# Tuning a minibinder against a sigma-70 region 2 protein

The target was an RNA polymerase sigma-70 region 2 domain-containing protein from Bacteroidota: MSVYTVEELIEGIRLQDNAVLQYIYKEYYPTVYHFILSNSGTPDDAKDIFQESIIIIYRKLKEENHFFLNSSFKTFIYSIARHLWLKNLRNQKYEDKKIADQQKFIELKEEPFKIENEDLRMRLYQKYFMKLPEDCQKILSLTVKDVPQKEIARILGFKSENYVKKRKHFCKEFLVRKIKEDPLYNDLLDE

The starting design was a 64-residue minibinder: DDLGIYQVKLENGKTAFLFADKDDDGIYYADIFPKDDDSDKLFEIYFKNKKEIDKFKIYLYLRL

Structure prediction before any mutation:
Amino acid sequence: MSVYTVEELIEGIRLQDNAVLQYIYKEYYPTVYHFILSNSGTPDDAKDIFQESIIIIYRKLKEENHFFLNSSFKTFIYSIARHLWLKNLRNQKYEDKKIADQQKFIELKEEPFKIENEDLRMRLYQKYFMKLPEDCQKILSLTVKDVPQKEIARILGFKSENYVKKRKHFCKEFLVRKIKEDPLYNDLLDE
Amino acid sequence: DDLGIYQVKLENGKTAFLFADKDDDGIYYADIFPKDDDSDKLFEIYFKNKKEIDKFKIYLYLRL
Repeated sequence: MSVYTVEELIEGIRLQDNAVLQYIYKEYYPTVYHFILSNSGTPDDAKDIFQESIIIIYRKLKEENHFFLNSSFKTFIYSIARHLWLKNLRNQKYEDKKIADQQKFIELKEEPFKIENEDLRMRLYQKYFMKLPEDCQKILSLTVKDVPQKEIARILGFKSENYVKKRKHFCKEFLVRKIKEDPLYNDLLDE
Repeated sequence: DDLGIYQVKLENGKTAFLFADKDDDGIYYADIFPKDDDSDKLFEIYFKNKKEIDKFKIYLYLRL
């Protein structure tokens, strides 16, 4: 059992609470250490990446008073460290670009969806997202940031979580309907 | 430049982190990692500018 909840870990970082920070290092650093060493890193690399991960989390918390995490803290901090390390490896390959045309640095083992129509899909969603009522734009933007509906209601001054749920459904259905009415929509169906 | 950290829902029902970043050449990209799987990155997408990354997040949400 964790000594701290995810919320307590987040708050401890926000407040720079030494007891929470020490717990975070003790509990989560070993996972990052093993990942870094298994992927061409040194102990110093693991230390630097983990420290940078904490700093990134702290900076994000200063920007967003209402940050909510829908995963374990372990998964969260590990994913940040993994991203930073892969970026580091990619940058090393760019520094060696005198070799020429090295382009594919990170292999994807599986893609959960196709990207071939991304630009067209992005244009259609952008076009009609900007035509949504302002509250729809705010609700959907907070939703993609994974803000819980209860907190969306509080942030935007709505009456209840159920109101946000109902309004969000309307906003999404309205947007989908407008996209389907666009002449270019059939191009998405032909994949 | 600040690392963008977003939580997204994919077509397969899984949730993921989207890390919006810029490489040393100034090219904007996003790395997508599943939240409940510590294996490899799902995929990587390159963008013309930062605005396209923000709109891509909404597209992923609506697609899911």

The site had two main patches. The binder's strands lay against a largely helical surface around target Ser79, Ile80 and His83, bordered by the positively charged Lys87 and Arg90. The binder's helix met a more hydrophobic patch that included target Met122, Tyr125, Phe129 and Val144.

All structures and outcomes here were computed, not measured. Each variant was built on the current lead, the best design up to that point.

Variant 1. F19S + D21Q changed two residues on the binder's second strand. Phe19 had rested on target Ser79, Ile80 and His83, while Asp21 hydrogen-bonded to His83 and formed a salt bridge with Lys87. With both in place, the binder was predicted to underperform the starting design. No reliable bound arrangement emerged, perhaps because an aromatic contact and a charge pair had been removed together.

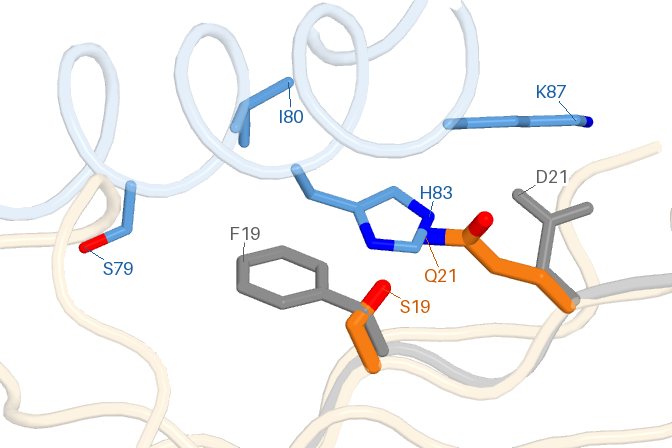
F19S + D21Q laid onto the earlier pose, with old side chains gray, new ones orange, and target Ser79, Ile80, His83 and Lys87 blue. Throughout, dashed lines are the polar contacts of just the one model drawn; the text follows the consensus of the predictions, so the two can differ.

Variant 2. F19L + D38K + E44T + K57L replaced the same ring, along with Glu44, which paired with target Arg90. Binder Asp38 and Lys57 had only grazed target Arg82 and Val144, respectively. As modeled, the combination appeared to impair binding. The binder could not be placed with confidence, and no single substitution could be blamed.

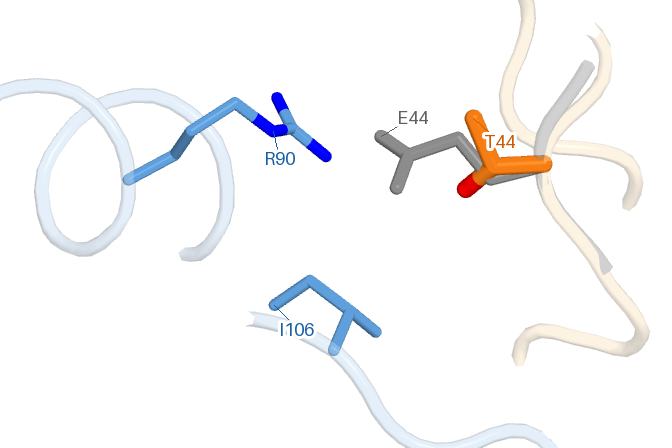
E44T laid onto the earlier pose, with target Arg90 and Ile106.

Variant 3. Y29F + F43L + E52R + Y61L involved both patches. Binder Tyr29 had hydrogen-bonded to target Arg90, Phe43 lay against target Glu111 and Pro112, Glu52 brushed target Met122, and Tyr61 covered target Leu140, Thr143 and Val144. According to the structural model, the set decreased binding. The pose was uncertain, though losing Tyr29's hydroxyl and two rings was a plausible cost.

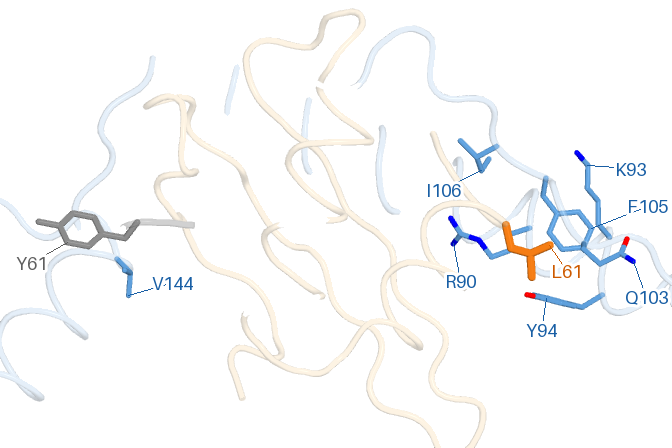
Y61L laid onto the earlier pose, with target residues including Arg90, Tyr94 and Val144.

Variant 4. F17L + Y29M + F56P + Y61E exchanged both tyrosines again, plus Phe17, nestled among target Leu69, Thr75 and Phe76, and Phe56, which touched target Phe113 and Met122. Once these were introduced, the predicted interaction weakened. There was no dependable pose to inspect, but a proline within a helix and a charge facing hydrophobic residues were both suspects.

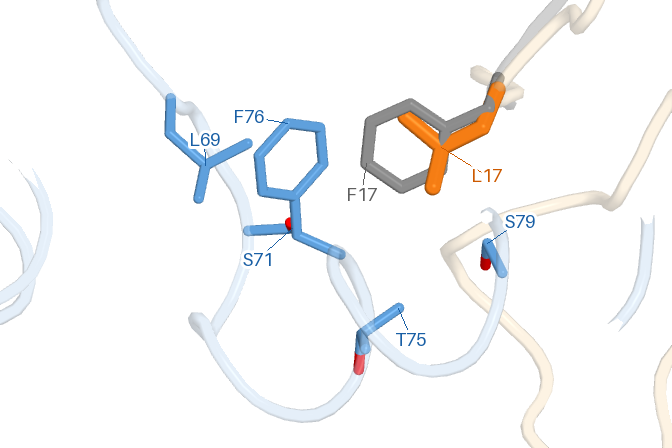
F17L laid onto the earlier pose, with target Leu69, Ser71, Thr75, Phe76 and Ser79.

Variant 5. D40S + K41Q altered a binder loop where Asp40 had no stable partner and Lys41 leaned on target Ile106. Afterward, the binder was expected to hold on about as tightly as the current lead, which was kept. The pose shifted, Ser40 made a backbone hydrogen bond to target Arg82, and packing on target Pro112 and Phe113 was lost. The gain and losses may have canceled.

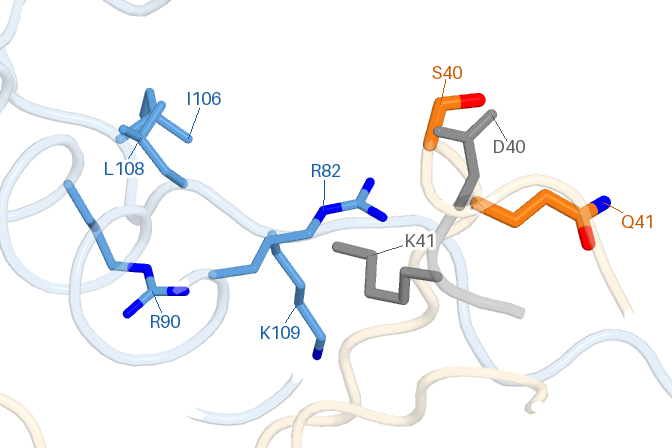
D40S + K41Q, with target Arg82, Arg90, Ile106, Leu108 and Lys109.

Variant 6. F56S + Y59F changed the binder's helix, where Phe56 met target Phe113 and Met122, and Tyr59 met target Arg121, Met122 and Tyr125. Predicted affinity was neither gained nor lost, so the starting design remained the lead. The binder moved, and neither new residue kept a steady contact, suggesting that the original packing at these positions was dispensable.

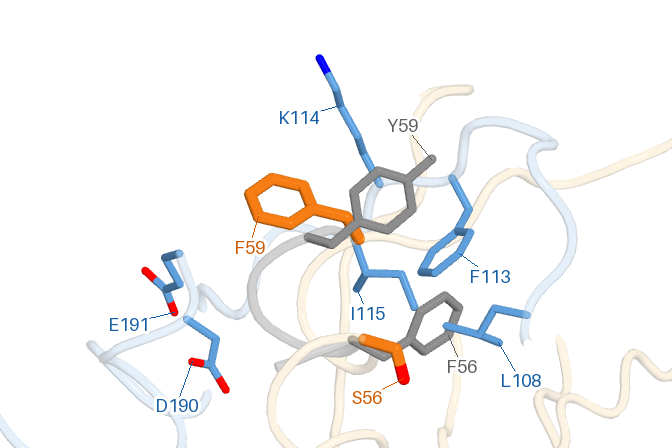
F56S + Y59F, with the old binder laid onto the new pose and target residues including Phe113, Lys114 and Ile115.

Variant 7. S39K + E44T replaced a loop serine that made a backbone hydrogen bond to target Arg82, and the fourth-strand glutamate paired with target Arg90. With these in place, the modeled binder appeared to outbind the current lead and took its place. In a shifted pose, Thr44 hydrogen-bonded to Arg90 and joined backbone to backbone with target Glu116, while binder Glu11 gained a salt bridge to target Lys172. Lys39 had no lasting contact. Threonine's preference for strands may have helped, although it had not rescued variant 2 and was never tested alone.

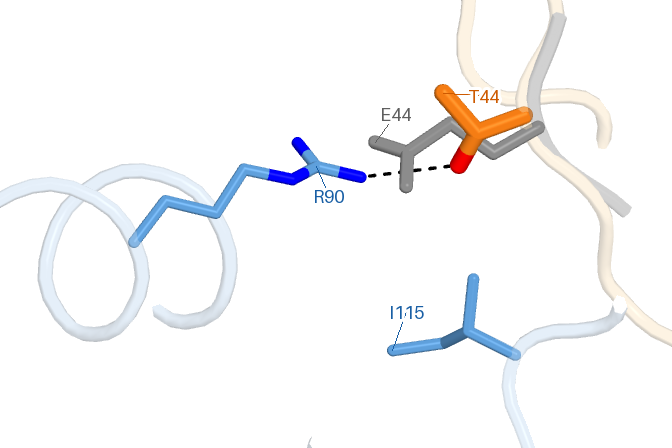
E44T, with the old binder laid onto the new pose beside target Arg90 and Ile115.

Variant 8. F19L + T44R swapped the ring over target Ser79, Ile80 and His83 and the new threonine beside target Arg90. In the model, this appeared to impair binding severely. No trustworthy pose was found. Leucine may have fitted the ring's site poorly, and arginine may have been repelled by Arg90.

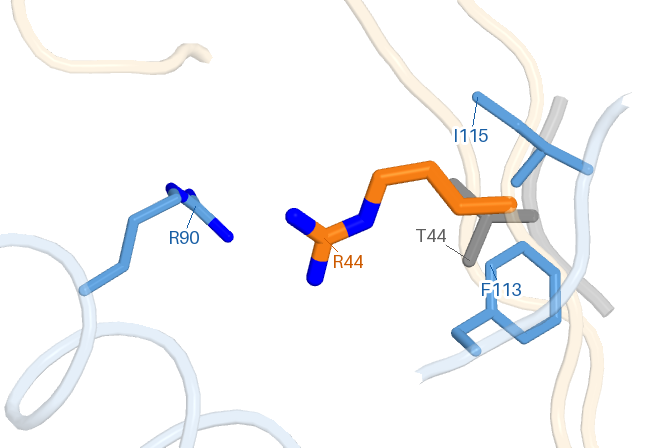
T44R, with target Arg90, Phe113 and Ile115.

Variant 9. D21Y + F56H replaced the aspartate engaging target His83 and Lys87 and the helix phenylalanine, which now touched only target Met122. According to the calculation, the pair greatly decreased binding. The binder's placement was unresolved. Since position 56 had accepted serine earlier, losing the compact, negative Asp21 seemed the likelier cause.

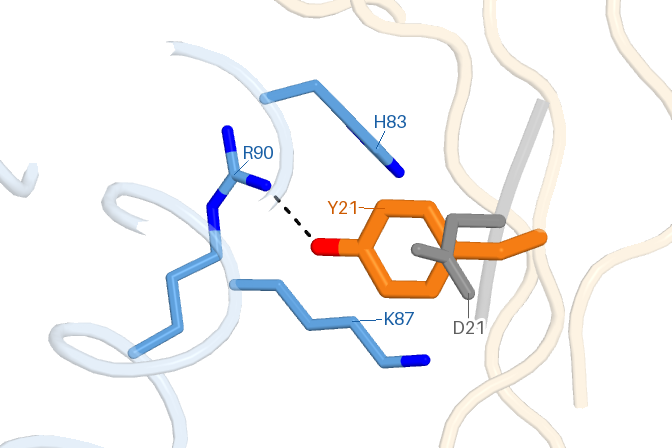
D21Y, with target His83, Lys87 and Arg90.

Variant 10. K22W + F43E changed two strand residues: Lys22, at the fringe of target Lys87, and Phe43, now lying against target Glu116 and Glu118. Once they were introduced, the computed interaction weakened. The model settled on no clear pose, but a new glutamate beside two target glutamates could have been repelled.

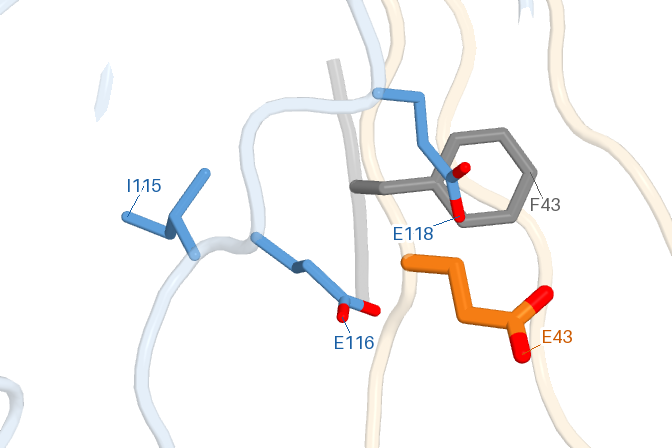
F43E laid onto the earlier pose, with target Ile115, Glu116 and Glu118.

Variant 11. K9Q + D24K + K41F + F56A spanned a strand, two loops and the helix. Binder Lys9 had no regular partner, Asp24 hydrogen-bonded to target Asn91, Lys41 skimmed target Glu116, and Phe56 rested on target Met122. After these substitutions, the binder was predicted to hold on more tightly than the current lead, and all four were carried forward. Lys24 lay along Asn91 and formed a salt bridge with target Glu95. Ala56 still touched Met122, now joined by binder Phe47, while Gln9 and Phe41 made little or no contact. The new charge pair was an appealing explanation, but it was not isolated.

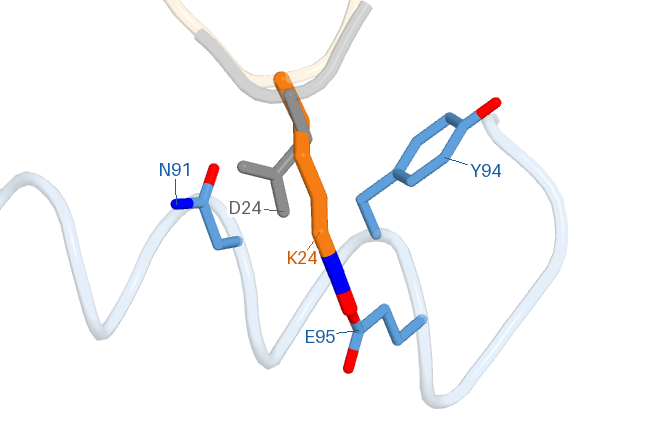
D24K, with target Asn91, Tyr94 and Glu95.

Variant 12. F19Y + K35P + K48S + I58W revisited the ring on target Ser79, Ile80 and His83. Binder Lys35 had hydrogen-bonded to target Asn70, Lys48 just reached target Arg123, and Ile58 fitted against target Phe129, Ser141 and Val144. As a result of the substitutions, much predicted affinity was lost. Tyr19 gained a hydrogen bond to Ser79 and Trp58 one to the backbone of target Leu140, but Trp58 no longer reached Phe129 and Pro35 had no steady contact. The new bonds apparently could not offset disturbed packing or a proline in a strand.

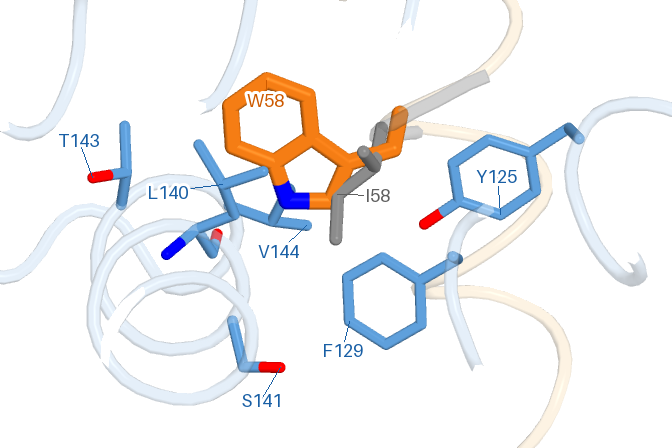
I58W, with target Tyr125, Phe129, Leu140, Ser141, Thr143 and Val144.

Variant 13. L3Y + K48I changed two binder loop residues: Leu3, tucked against target Ile56 and His83, and Lys48, on the edge of target Arg123. With these in place, the binder was predicted to fall far short of the current lead. Tyr3 kept the same partners, Ile48 had none, and binder Leu42 lost touch with target Ile115. These modest changes did not explain so large a drop.

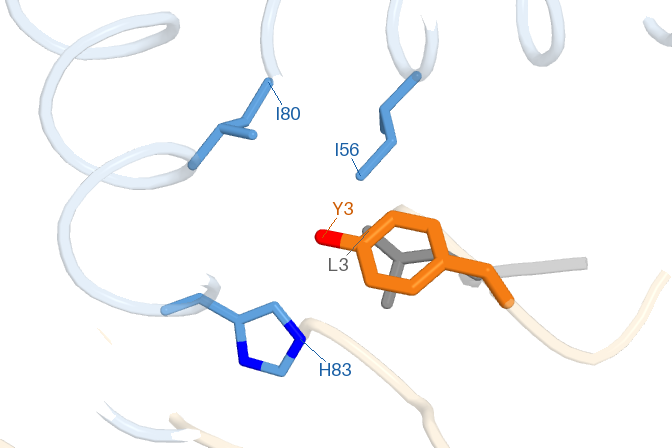
L3Y, with target Ile56, Ile80 and His83.

Variant 14. L42G + K55L replaced a loop leucine lying on target Phe113 and Ile115 and a helix lysine that scarcely reached target Gln126 and Met130. As modeled, the pair appeared to enhance binding, and it became the current lead. Leu55 settled against target Met122 and Gln126. Gly42 made only glancing contact, but binder Phe41 now reached target Pro112, and binder Ile45 reached target Asp119. Leucine probably suited the methionine, and glycine may have let the loop adjust.

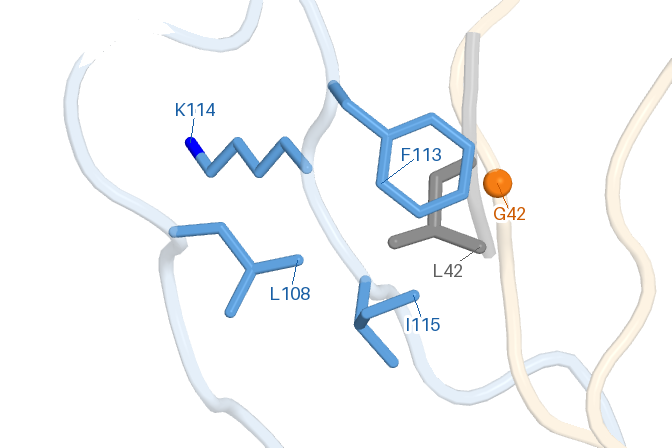
L42G, with target Leu108, Phe113, Lys114 and Ile115.

Variant 15. T15V + I27K changed two binder strand residues with no persistent target contact. According to the structural model, they decreased binding, and they were dropped. Val15 touched target Asn70 and Lys27 found no partner. Elsewhere, binder Gln9 lost the hydrogen bonds it had by then formed to target Thr143 and Asp146, and binder Ile45 left target Asp119, suggesting an indirect effect.

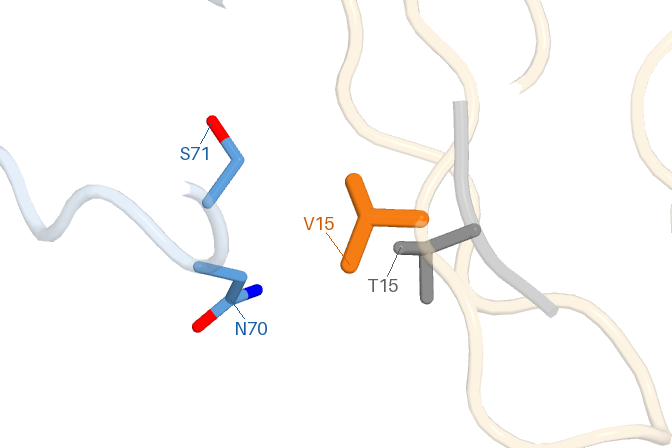
T15V, with target Asn70 and Ser71.

The best design was variant 14, carrying K9Q + D24K + S39K + K41F + L42G + E44T + K55L + F56A. It had a confidently modeled interface and was predicted to bind far better than the start.

Its sequence was: DDLGIYQVQLENGKTAFLFADKDKDGIYYADIFPKDDDKDFGFTIYFKNKKEIDLAKIYLYLRL

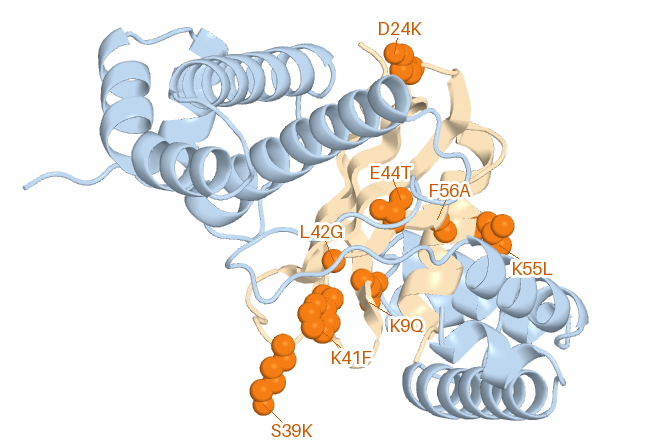
The final complex, with the target pale blue, the binder pale orange and side chains that differ from the start as orange spheres.

For this target, the predictions favored an aromatic strand surface, with binder Phe17, Phe19, Tyr29 and Phe33 covering the stretch from target Leu69 to Arg90. Every variant that changed Phe19 or Asp21 fared worse, though always alongside other substitutions. Around that core, they favored complementary polar groups: Asp21 facing target His83 and Lys87, a small hydrogen-bonding residue at 44 beside target Arg90, and a positive charge at 24 near target Glu95.

On the binder's helix, they favored medium-sized hydrophobic side chains at 55 and 58, against target Met122, Phe129 and Val144, with Tyr61 retained. Helix position 56 and loop position 42 could be small. The combinations to avoid included like charges facing target Arg90 or Glu116 and Glu118, prolines within strands or the helix, and bulky rings in place of binder Leu3 or Ile58.